User: The target is a putative Se/S carrier protein-like domain-containing protein from Eubacteriales.

Target sequence: MPYQETFDILSFRSRQHALHFAQILQDQGIPTQVMSTPKEVAVGCGLSLRFSPYMTGRILPLCRQYNTPVIGCYHVARMGANTIITRIPL

Starting nanobody, numbered sequentially along the chain: QVQLVESGGGLVQAGGSLRLSCAASGFTVIDYNMAWFRRAPGKEREFVAAIKAGKNVMFYTDSVKGRFTISRDHAKNTVSLQMNSLRPEDTAVYYCAAGRGKSISFDEDGWDYWGQGTRVTVSA

Reply: Every structure and binding outcome here is a model's prediction, not a measurement.

User: What do M58W and F106I do to the nanobody?

Reply: Computed binding goes down sharply. Originally, binder M58 rests against target N82 and forms backbone hydrogen bonds with T83 and I85, while binder F106 lies against target Y74 and R87. The mutant has no reliable placement, so neither change can be singled out. The starting design remains the baseline.

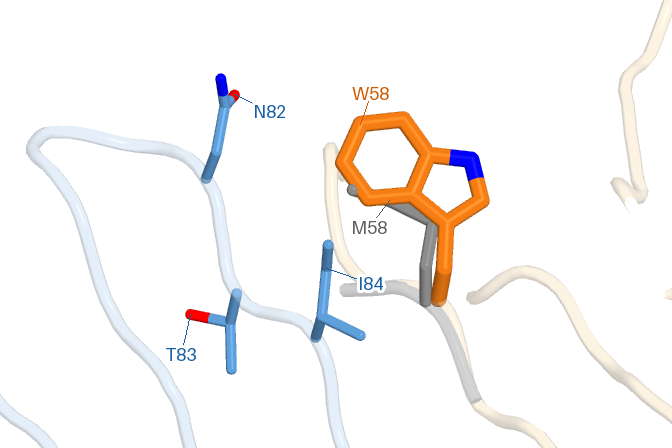
M58W beside target N82, T83 and I84, with the old side chain gray, the new one orange and target residues blue. These views use one predicted model apiece and draw its polar contacts as dashes; the discussion ignores those that don't recur across predictions.

User: What about V57T with M58I?

Reply: This pair comes out far behind in the prediction. Binder V57 normally touches target E40 and T83, next to the backbone pairing made by M58. The model cannot settle on a complex, leaving the new contacts unknown.

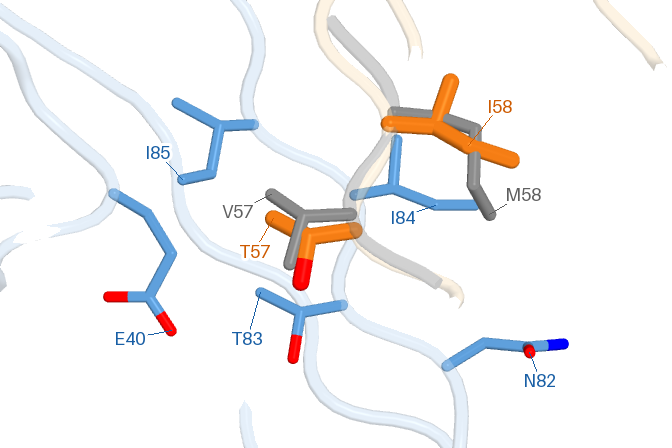
M58I and V57T with target E40, N82, T83, I84 and I85.

User: And F59Y with F106R?

Reply: Predicted affinity decreases greatly. The first change adds a hydroxyl to a ring lying against target E40 and I85. The second puts a positive charge where a ring meets target Y74 and R87. Repulsion from R87 is plausible, but there is no dependable structure to support it.

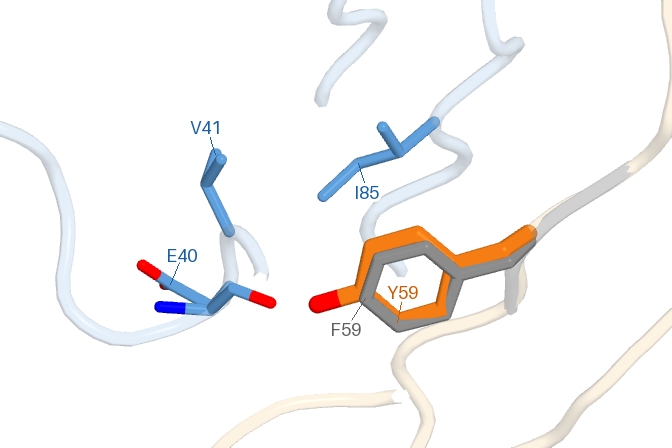
F59Y overlaid on the baseline pose, with target E40, V41 and I85.

User: How does V57T fare with M58L?

Reply: Computed binding is about level, and the baseline stays. T57 keeps valine's contacts, while L58 preserves the backbone bonds and leans on target I84 instead of N82. Binder S103 also gains contact with target V41 and a hydrogen bond to the K39 backbone. Only residue 58 separates this mutant from V57T with M58I, so leucine suits the site much better than isoleucine, perhaps because branching next to the backbone crowds it.

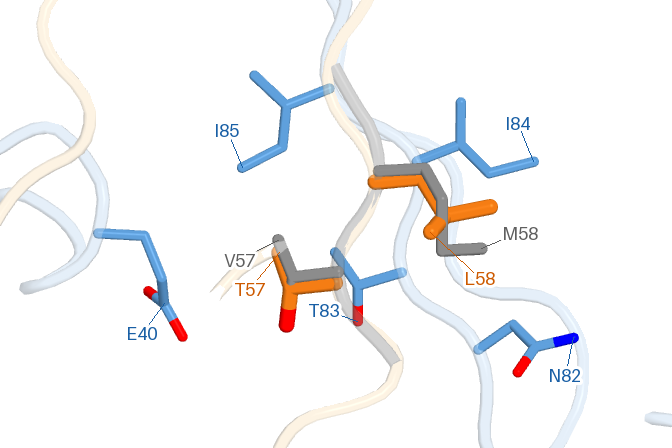
M58L and V57T with target E40, N82, T83, I84 and I85.

User: What happens with N56V and F59H?

Reply: The mutant underperforms badly in silico, with no trustworthy binding geometry. In the baseline, N56 touches target N82 and pairs with the T83 backbone. Valine removes its polar amide, and histidine makes the ring facing target I85 more polar. Either could contribute.

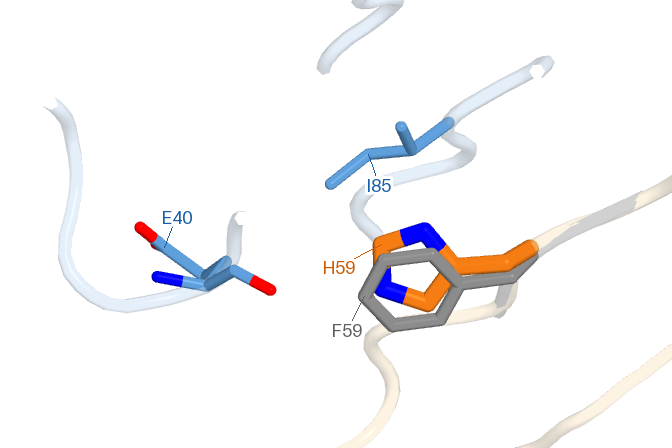
F59H overlaid on the baseline pose, with target E40 and I85.

User: What about S103I and F106Y in CDR3?

Reply: The combination is computed to be unfavorable. I103 keeps serine's contact with target A42 and adds V43, and Y106 meets target Y74 and R87 just as phenylalanine does. These contacts do not explain the decline.

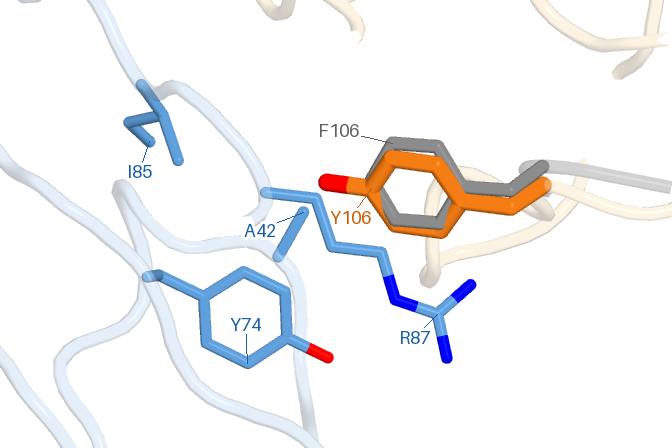
F106Y with target A42, Y74, I85 and R87.

User: And N56R with M58W?

Reply: Predicted affinity increases, making this the new baseline. R56 retains asparagine's contacts, reaches target A81 and hydrogen-bonds to N82. W58 spans both target N82 and I84 with its backbone bonds intact, and binder S103 gains a hydrogen bond to the target's K39 backbone. The larger side chains probably help by covering more of the target strand. Since tryptophan fits here, suspicion in the first mutant shifts toward F106I.

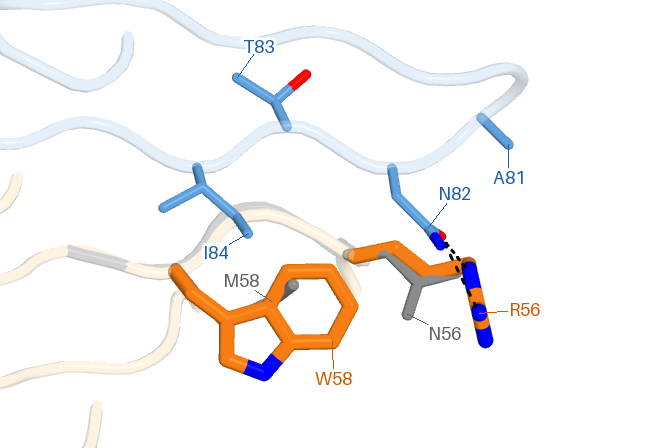
M58W and N56R with target A81, N82, T83 and I84.

User: What do F59I and F106W do from there?

Reply: Computed binding goes down, so neither is kept. In this baseline F59 touches target E40, V41 and I85, whereas I59 reaches only I85. W106 stays against target Y74 and R87 and adds a hydrogen bond to Y74. Binder D62 gains contact with target T86, but binder S103 loses its bond to target K39. The losses may outweigh the gains.

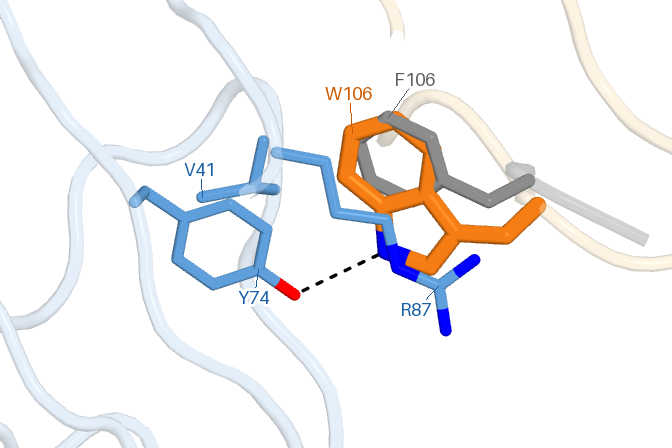
F106W with target V41, Y74 and R87.

User: How about I104Y and W111Y?

Reply: This mutant comes out ahead in the prediction, and both changes carry forward. I104 offers a backbone hydrogen bond to target E40. Y104 instead nestles against target V43 and Y74 and hydrogen-bonds to Y74. Binder F59 loses contact with target V41, and the bond from binder S103 to target K39 disappears. Residue 111 has no lasting target contact before or after, so the ring and hydroxyl of Y104 are the likelier source of the gain, though no mutant isolates them.

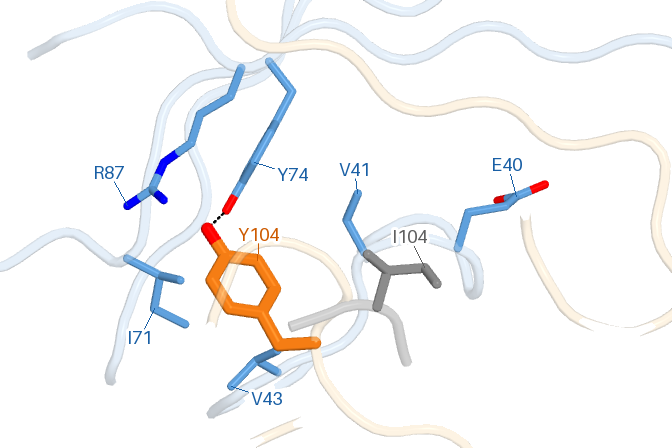
I104Y with target E40, V41, V43, I71, Y74 and R87.

User: What follows from R56G, Y104D and F106V?

Reply: Predicted affinity decreases steeply. G56 keeps only the backbone bond to target T83, giving up A81 and N82. D104 still hydrogen-bonds to target Y74 but loses the ring's packing against V43 and Y74. V106 retains target R87 while losing Y74 and I85, and binder V57 slips off target T83. Hydrogen bonds alone seem unable to replace the missing bulk.

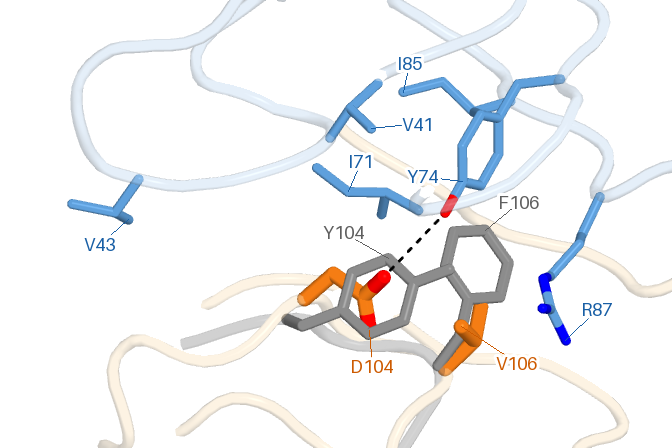
Y104D and F106V with target V41, V43, Y74, I85 and R87.

User: And R56I, V57L and F59I?

Reply: They are computed to be strongly unfavorable, and no credible complex emerges. I56 cannot reproduce arginine's side-chain hydrogen bond to target N82, L57 adds bulk by target E40 and T83, and I59 removes the ring beside target E40 and I85. Their effects cannot be separated.

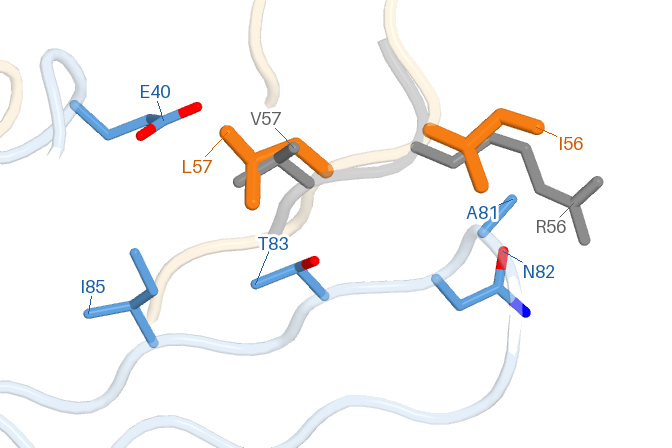
R56I and V57L with target E40, A81, N82, T83 and I85.

User: What about A53G, V57T and K102E?

Reply: The mutant outperforms the baseline in silico and replaces it. T57 touches target E40 and T83 as valine does, and residues 53 and 102 make no persistent target contact in either form. Binder Y104 now also reaches target V41. A shift in the loops is possible, but the contacts do not reveal which change helps.

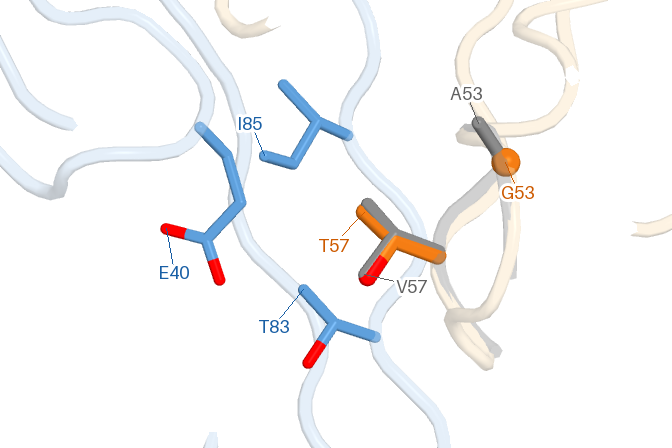
V57T and A53G with target E40, T83 and I85.

User: How do S105L and G110A fare?

Reply: Computed binding goes up, and both join the baseline. Neither position holds a steady contact with the target before or after, so contacts offer no explanation. An effect on the shape or flexibility of CDR3 is only a guess.

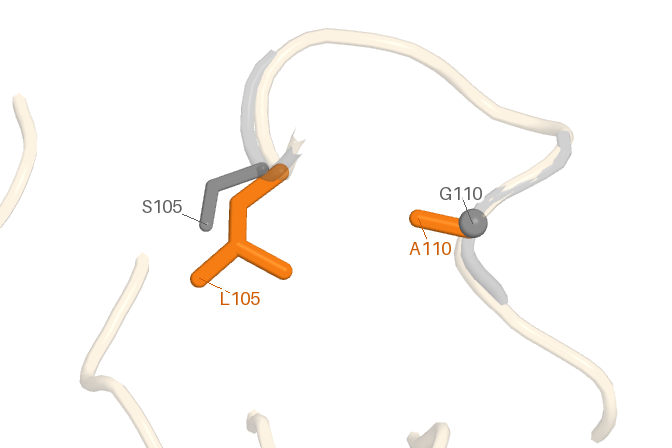
S105L and G110A, with no target residue near enough to draw.

User: What do R56K, T57N and F59M do?

Reply: The mutant falls far behind in the prediction and cannot be placed reliably. In the baseline, R56 engages target A81, N82 and T83, T57 touches target T83, and F59 meets target E40 and I85. Keeping a positive charge at 56 and a hydrophobic side chain at 59 is apparently not enough in this combination.

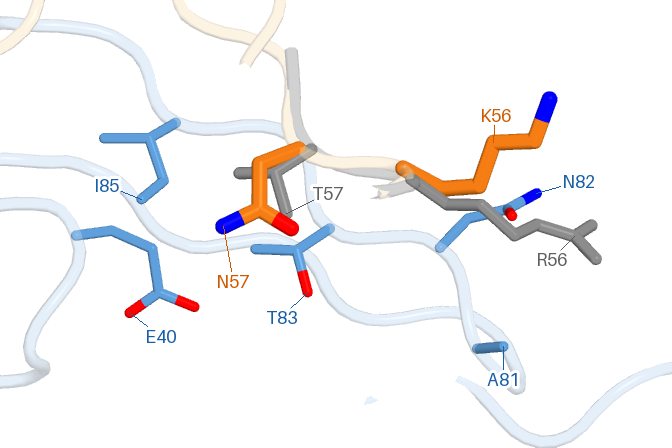
R56K and T57N overlaid on the baseline pose, with target E40, A81, N82, T83 and I85.

User: And W58S with F106L?

Reply: Computed binding drops a long way. Serine is probably too small to cover target N82 and I84 as tryptophan does, and leucine lacks the flat face presented to target Y74 and R87. This reasoning rests on the baseline, as the mutant's position is uncertain.

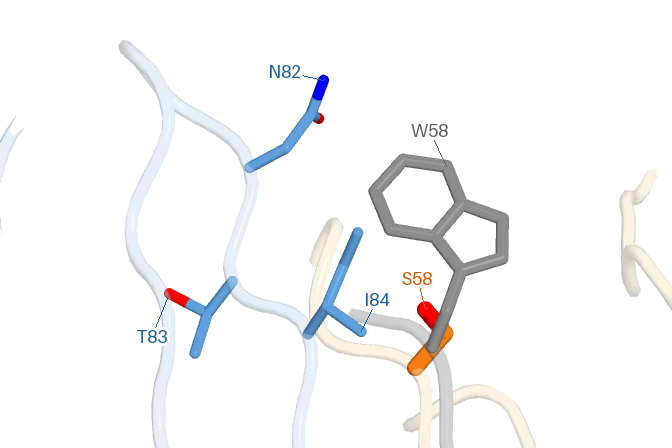
W58S with target N82, T83 and I84.

User: What about R56G, T57R and F106Y?

Reply: This set underperforms severely in silico, with no convincing bound arrangement. It removes the side chain touching target A81 and N82, puts a long charged one beside target T83, and adds a hydroxyl near target Y74 and R87. The baseline stays.

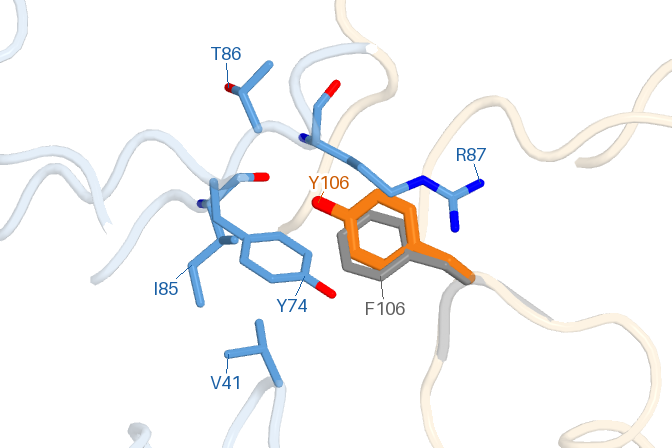
F106Y overlaid on the baseline pose, with target V41, Y74, I85, T86 and R87.

User: Which design is best overall?

Reply: The one carrying A53G, N56R, V57T, M58W, K102E, I104Y, S105L, G110A and W111Y. It comes out far ahead of the start in the prediction, with a confidently modelled interface.

Its sequence: QVQLVESGGGLVQAGGSLRLSCAASGFTVIDYNMAWFRRAPGKEREFVAAIKGGKRTWFYTDSVKGRFTISRDHAKNTVSLQMNSLRPEDTAVYYCAAGRGESYLFDEDAYDYWGQGTRVTVSA

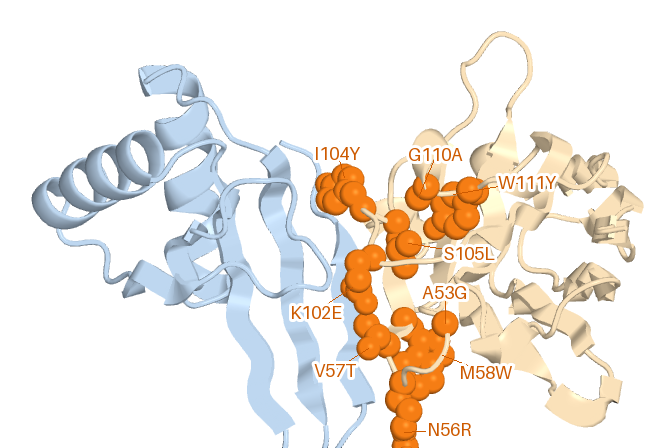
The final complex, with the target pale blue, the binder pale orange and side chains that differ from the start as orange spheres.

User: What does this target want from a binder?

Reply: The predictions favor backbone pairing between binder residues 56, 58, 60 and 62 and the target strand at T83, I85 and R87. Framework residues Y60, D62 and K65 add packing against target I84, P89 and T86, respectively.

Along that strand, they favor a long hydrogen-bonding arginine at 56 together with a broad tryptophan at 58, a compact valine or threonine at 57, and phenylalanine at 59. In CDR3, they favor two aromatic rings around target Y74: Y104, which also covers target V41 and V43, and F106, which also meets target R87.

They argue against isoleucine at 58 and against shrinking the large side chains at 56, 58 and 104. Every mutant replacing F59 or F106 comes out behind, even with another aromatic. Those changes always come with others, but the predictions favor keeping both phenylalanines.